# Nanobody changes against a Tctex-type dynein light chain

The nanobody covers a mostly helical patch on a Tctex-type dynein light chain from Pythiaceae, where acidic, polar and aliphatic side chains lie together. All structures and binding changes here come from computational modelling, with nothing measured.

Target: MPHNTKDFDFPLLKSDVTQIVQETVLSTLEGNAYDHKKVNDWTTTVAASCVDDLQKLSMNFKYIVTCFVRQRKGAGLELHSSSYWDEKTDGACIVSWENPTMSVVVSVYGIAITSSS

Starting nanobody: QVQLVESGGGLVQPGGSLRLSCAASGSDISDLYVGWYRQAPGEQRESVASMGPRKLTYYADSVKGRFTISRDNAKNTVALQMNSLKPEDTAVYYCHAIELGPDTLEYYWGQGTQVTVSS

Co-folded model of the target and the binder:
Amino acid sequence: MPHNTKDFDFPLLKSDVTQIVQETVLSTLEGNAYDHKKVNDWTTTVAASCVDDLQKLSMNFKYIVTCFVRQRKGAGLELHSSSYWDEKTDGACIVSWENPTMSVVVSVYGIAITSSS
Amino acid sequence: QVQLVESGGGLVQPGGSLRLSCAASGSDISDLYVGWYRQAPGEQRESVASMGPRKLTYYADSVKGRFTISRDNAKNTVALQMNSLKPEDTAVYYCHAIELGPDTLEYYWGQGTQVTVSS
């Protein structure tokens, strides 16, 4: 019997995951200027809220969420990640947002929970 | 194209209440991130309250417990109930909507309504 791979295909969730991340970033950071004293709390809130909403979206994946916030001071940045996983079911969703004072990158990685005996 | 029109501003005494309303046209607000910003003279515009399509809400610390954002998807409106008003709440209040998209966000603003809190 064919298994319903849509339920275990993280790339198919990309639109929903992007919206969850965008809403969380906006609700936490929109209207704020970069503040070194608050940024640790902001990154913690964004990552934790995303994980909470993602598990409500689908329980078929393990999630890793990272939130990177950088003050916009003109310094360069290059981010890269590599993965060894199942490219048919696992994936990543990278969401960027910025305002005049800060730049934000949220990365969501979804690893399908495989059935095993 | 989304258009937003605010109403309900005015003059009120400290401790009083006011309800702002924002009528949207050109899009269904059930799909939008909506909210209220305010700007006092000489200050930057700040977010006051917002609500996403998945009902995530935000309130600025200065208004938490006093202000309540709500939406009526059937009437295509967003409201801000403001209780226990203080002189510090004096500002122009702007209705705000964000159309969420896969690559970019589209921002829409109303023209603003004045709220003045003075004794």

Numbering runs sequentially along each chain, without an antibody scheme. At the start, the binder lies along target helix residues Q19, I20, Q22, E23, L26 and S27 and reaches loop residue E30. Every change is in the binder, and each mutant is built on and compared with the best so far, called the working design.

## L56W

The binder with L56W is predicted to bind far less avidly than the starting design. The CDR2 leucine packs against target E23, but with tryptophan the model cannot place the binder reliably. The indole may be too large here.

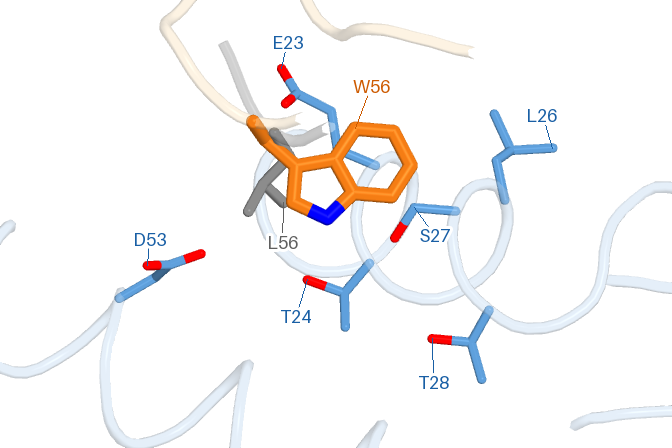
L56W laid onto the earlier pose near target E23, T24, S27 and D53, with the old side chain gray, the new one orange and target residues blue. The close-ups each come from a single predicted structure, whose polar contacts are dashed; the text follows the consensus of the predictions, so the two can differ.

## R54K

R54K seems to diminish predicted affinity sharply. This CDR2 arginine rests against target I20 and E23, and its backbone hydrogen-bonds to E23. Lysine keeps the charge yet gives no dependable pose, suggesting that the shape or hydrogen bonding of the guanidinium group matters too.

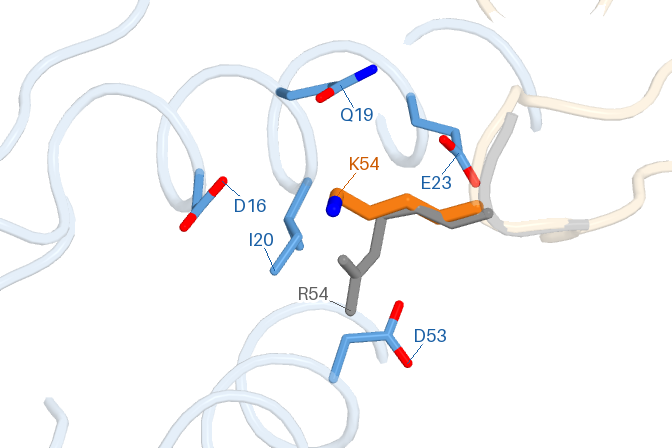
R54K beside target I20, E23 and D53.

## I98L and L105G

The I98L, L105G mutant is expected to gain a great deal of affinity, and it becomes the working design. Both positions are in CDR3. I98 packs on target L26, which L98 only grazes, and glycine gives up the contacts of L105 with target Q22 and L26.

Elsewhere, binder R54 gains a salt bridge to target E23. Binder Y33 trades its contacts with target E23 and the S27 backbone for packing and a hydrogen bond at E30. The binder may be settling differently, though this pair alone cannot show which change is responsible.

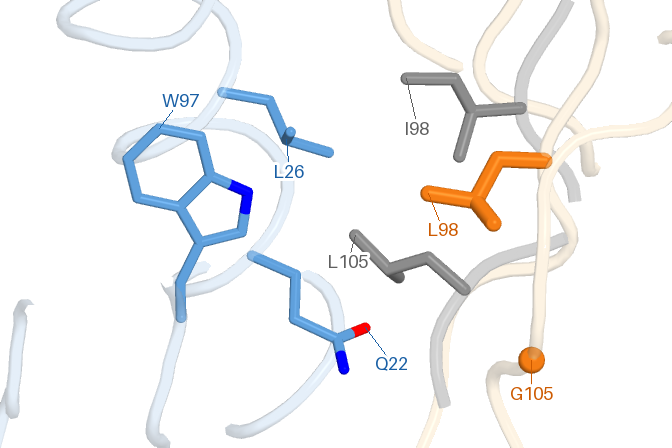
I98L and L105G near target Q22, L26 and W97.

## T104V

With T104V, the binder should bind about as avidly as the working design in the model, and the change is not kept. The CDR3 threonine only brushes target Q22, and valine makes no lasting contact. Binder S47 and S50 gain hydrogen bonds to target E30 while Y107 loses one, and the salt bridge from R54 to target E23 goes. These shifts may roughly cancel.

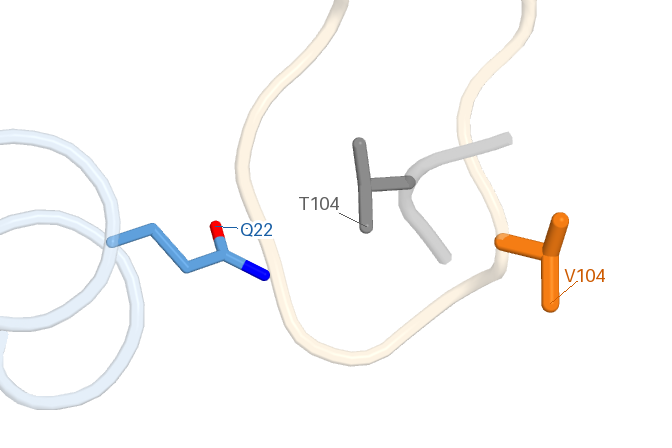
T104V near target Q22.

## S50T and G101M

Together, S50T and G101M seem to diminish modelled affinity greatly. S50 in CDR2 lies at the edge of target E30, and the backbone of G101 in CDR3 hydrogen-bonds to target Q22. The mutant has no reliable pose. A branched side chain could crowd position 50, or losing glycine could strain CDR3, but the effects cannot be separated.

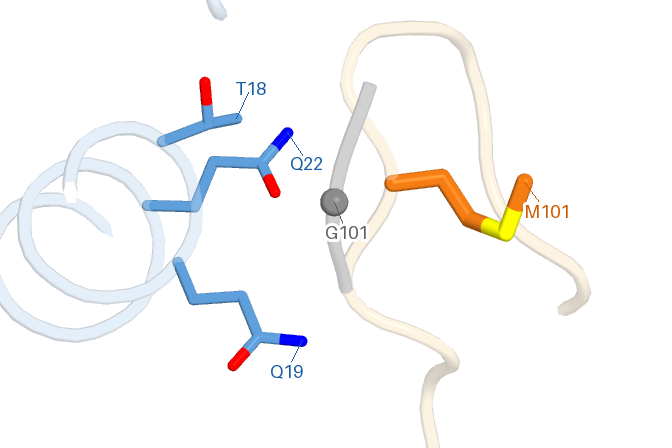
G101M near target T18, Q19 and Q22.

## L56S and L100H

The L56S, L100H mutant is predicted to lose much of its affinity. Binder L56 packs on target E23 and hydrogen-bonds to it through the backbone, while L100 in CDR3 covers target Q19 and E23. With both leucines replaced, the model finds no convincing placement. Lost packing is a plausible cause, at either position or both.

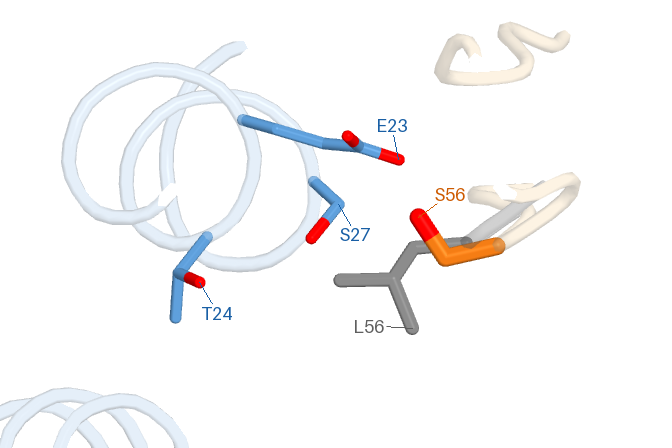
L56S laid onto the earlier pose, near target E23, T24 and S27.

## T57N

The binder with T57N is expected to bind less avidly than the working design. Both the old and new CDR2 residues make only glancing contact with target S27. However, binder R54 loses its salt bridges to target E23 and D53, and L56 loses its backbone bond to E23. Threonine may help hold the loop in shape for its neighbours.

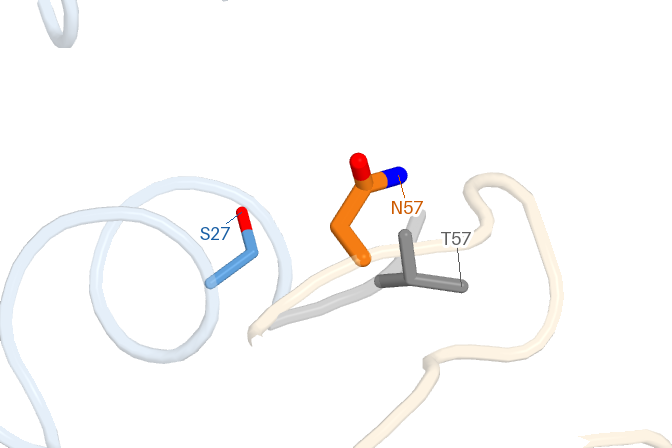
T57N near target S27.

## R54W

R54W seems to diminish affinity in the model. In the working design, arginine forms salt bridges with target E23 and D53 and hydrogen-bonds to T24 and the I20 backbone. Tryptophan keeps the backbone bond to E23 and spreads over target D16, Q19, I20, E23 and L57, but loses those side-chain bonds. Taken with R54K, this suggests that neither bulk nor charge alone replaces arginine.

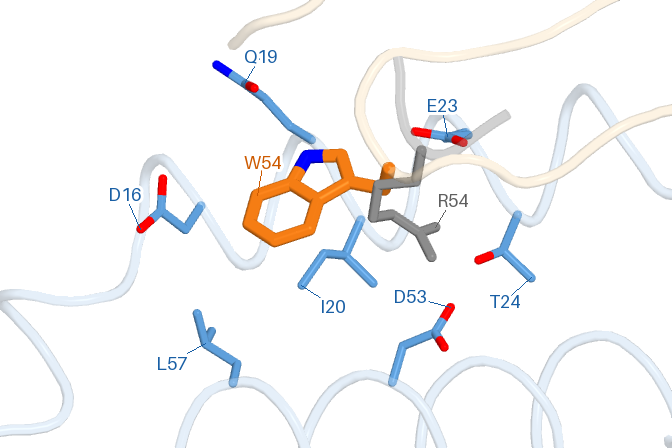
R54W among target D16, Q19, I20, E23, D53 and L57.

## S50W

The S50W mutant is predicted to suffer a large loss of affinity. Serine just reaches target E30, whereas tryptophan packs on target Q19, Q22 and E23 with the binder in a different pose. The original arrangement probably has no room for the ring.

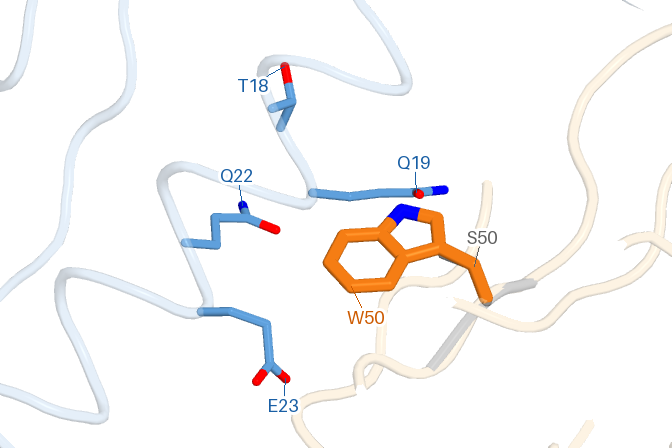
S50W near target Q19, Q22 and E23, with the old binder laid onto the new pose.

## Y58W

With Y58W, the binder should bind less avidly than the working design, by prediction. Both rings pack against target S27 and G31 from this CDR2 position, but binder L56 loses its backbone bond to target E23. The larger ring may nudge the loop without reaching any new partner.

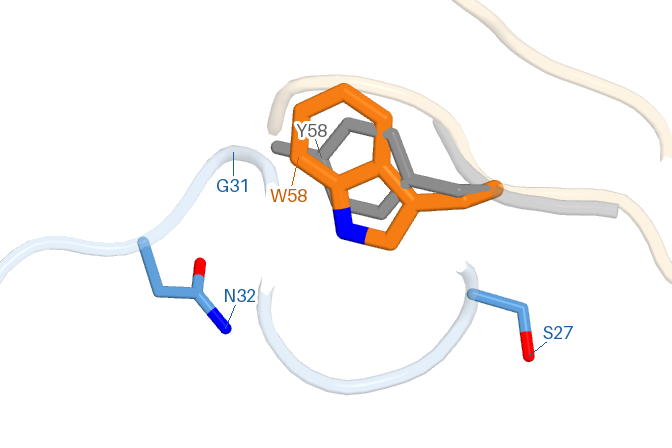
Y58W near target S27, G31 and N32.

## G105L

G105L seems to enhance predicted affinity, and this mutant becomes the working design. Glycine has no stable contact, while the restored leucine packs on target Q22. Binder Y33 regains target E23 and the S27 backbone as it gives up packing on E30, and binder L56 picks up target T24.

Only I98L now differs from the start, so the earlier gain can be credited to it. The light contact of L98 with target L26 does not explain that benefit.

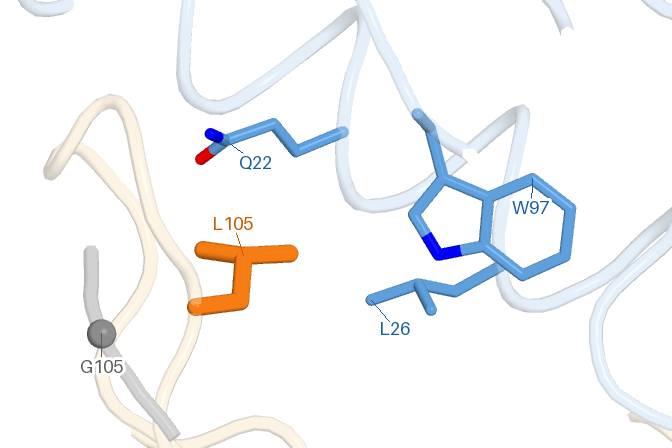
G105L near target Q22, L26 and W97.

## P53K

The P53K mutant is expected to lose affinity heavily. The CDR2 proline packs on target E23. Lysine makes a backbone hydrogen bond to that residue but no salt bridge. Binder L56 also loses its backbone bond to E23 and its packing on target T24, and Y58 leaves target G31. Proline's rigidity probably helps organize the loop.

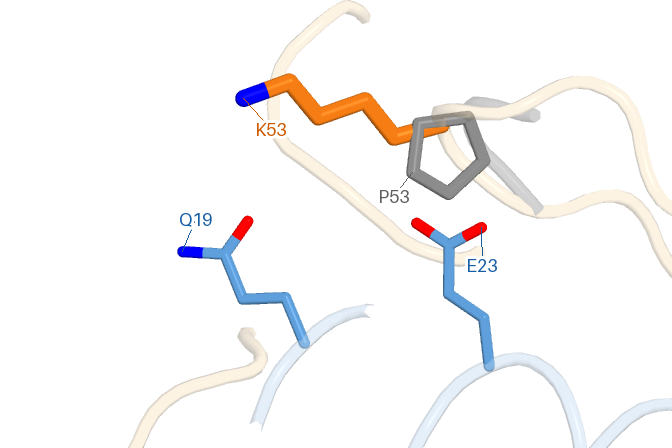
P53K near target Q19 and E23.

## S50H

The binder with S50H is predicted to bind far less avidly than the working design. Histidine loses serine's light touch on target E30 and finds no steady partner. Binder Y33 loses its contacts with target E23 and S27, and framework Y37 stops packing on E30. Every mutant that enlarges position 50 fares badly, consistent with a cramped site.

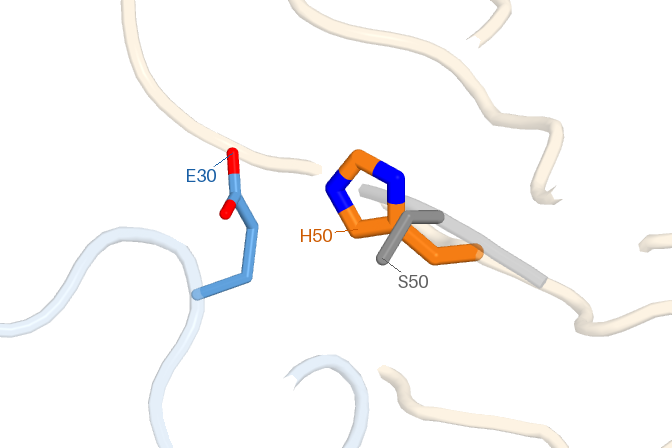
S50H near target E30.

## Y33E

Y33E seems to diminish computed affinity severely. The CDR1 tyrosine packs on target E23 and L26 and hydrogen-bonds to E30 and the backbones of L26 and S27. With glutamate the binder adopts another pose, leaving the new side chain against target Q19 and near the like charge of D16. Both the missing ring and charge repulsion may contribute.

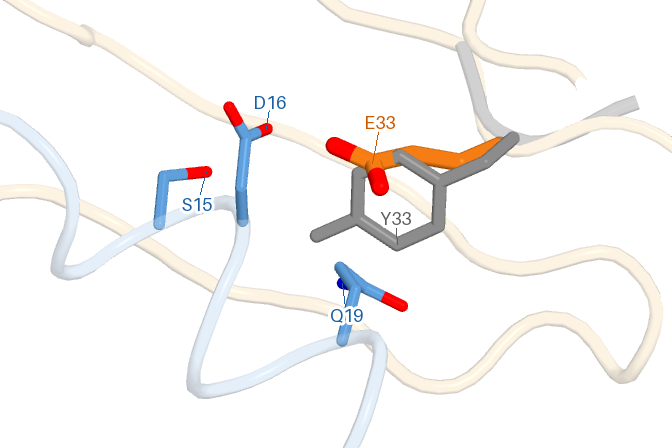
Y33E near target S15, D16 and Q19, with the old binder laid onto the new pose.

## Y33N

The Y33N mutant is also predicted to lose a large amount of affinity. The pose changes again, and asparagine packs on target Q19 in place of tyrosine's partners. Since asparagine is neutral, repulsion cannot explain both results. The likelier common cause is losing a ring that packs on the helix and holds out a hydroxyl.

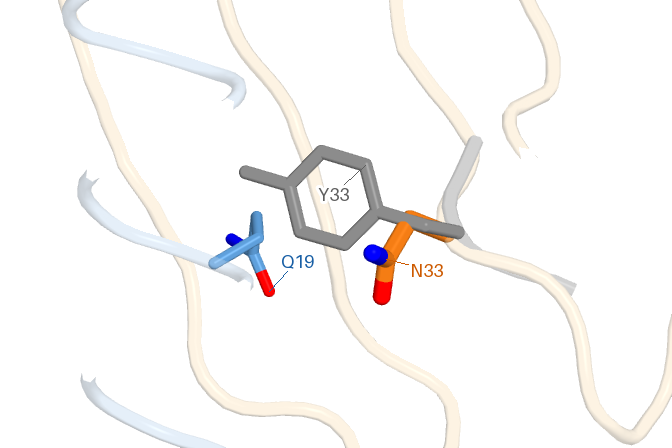
Y33N near target Q19, with the old binder laid onto the new pose.

## L56F

With L56F, the binder is expected to bind less avidly than the working design. Leucine packs on target E23 and T24, with a backbone bond to E23. Phenylalanine touches target E23, S27, S49 and D53 but loses that bond and the T24 contact. Its nonpolar ring may be a poor neighbour for these polar groups.

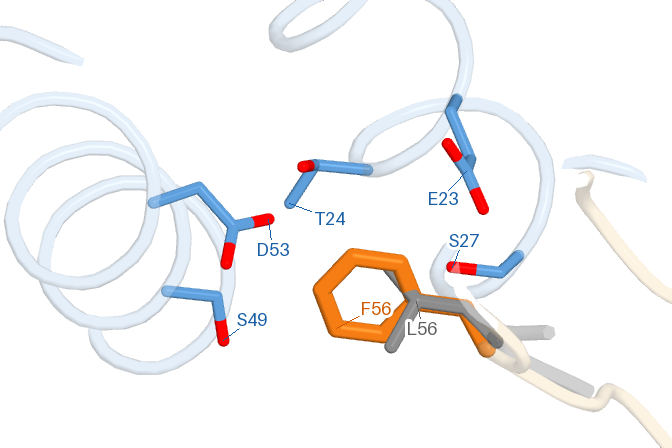
L56F among target E23, T24, S27, S49 and D53.

## L56H

L56H seems to enhance modelled affinity, and it is carried into the working design. Histidine gives up target T24 but keeps the packing and backbone bond at E23, and it both packs on and hydrogen-bonds to target D53. A compact polar ring appears to suit this acidic spot better than the larger phenylalanine or tryptophan.

At target E30, framework S47 takes over from Y37, and Y33 adds packing. Binder P53 loses its packing on target E23.

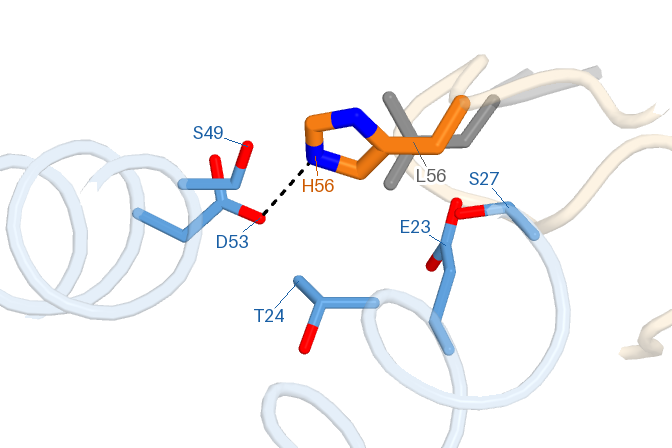
L56H among target E23, T24, S27, S49 and D53.

## Y107I

The Y107I mutant is predicted to keep about the affinity of the working design, and it is not adopted. The CDR3 tyrosine only skims target L26 and E30, and isoleucine has no persistent contact. Binder P102 swaps its backbone bond to target Q22 for packing on S15 and T18, apparently an even trade.

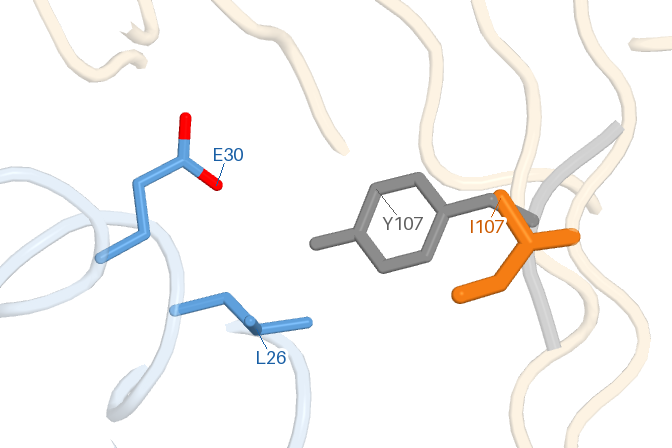
Y107I near target L26 and E30.

## The resulting complex

The best design overall carries L56H and I98L. It has a confidently modelled interface and is predicted to bind far more strongly than the start.

Final nanobody: QVQLVESGGGLVQPGGSLRLSCAASGSDISDLYVGWYRQAPGEQRESVASMGPRKHTYYADSVKGRFTISRDNAKNTVALQMNSLKPEDTAVYYCHALELGPDTLEYYWGQGTQVTVSS

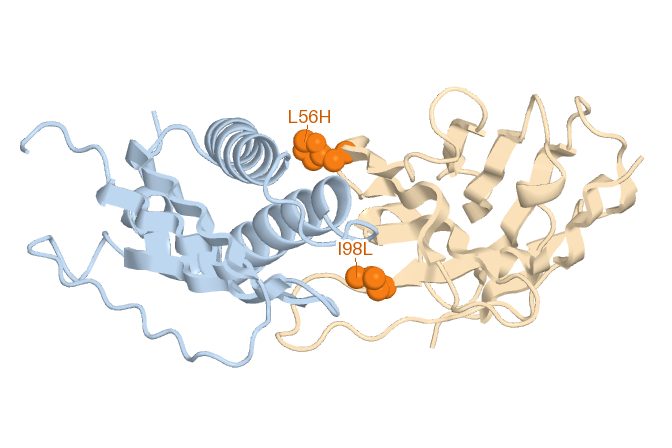
The whole final complex, with the target pale blue, the binder pale orange and the changed side chains, L56H and I98L, as orange spheres.

## What this target wants

The predictions favor an interface centred on target E23, which takes backbone hydrogen bonds from binder R54, K55 and H56. They prefer arginine at binder position 54 and a compact, hydrogen-bonding histidine at 56, both reaching target D53. Proline at binder 53 and threonine at 57 probably support that loop. Tyrosine is favored at 33, across target E23, L26 and E30, and at 58, against target S27 and G31. Small serines at binder 47 and 50 hydrogen-bond to target E30.

In CDR3, the model favors leucine at 98 and 105. Binder L100 covers target Q19 and E23, and the backbones of G101 and P102 bond to target Q22. Peripheral positions 104 and 107 tolerate the aliphatic replacements tried.

The predictions argue against bulk at binder 50, short polar or acidic residues at 33, lysine at 53 or 54, phenylalanine at 56, and tryptophan at 54, 56 or 58. On this polar surface, touching more of the target does not appear to make up for lost hydrogen bonds and salt bridges.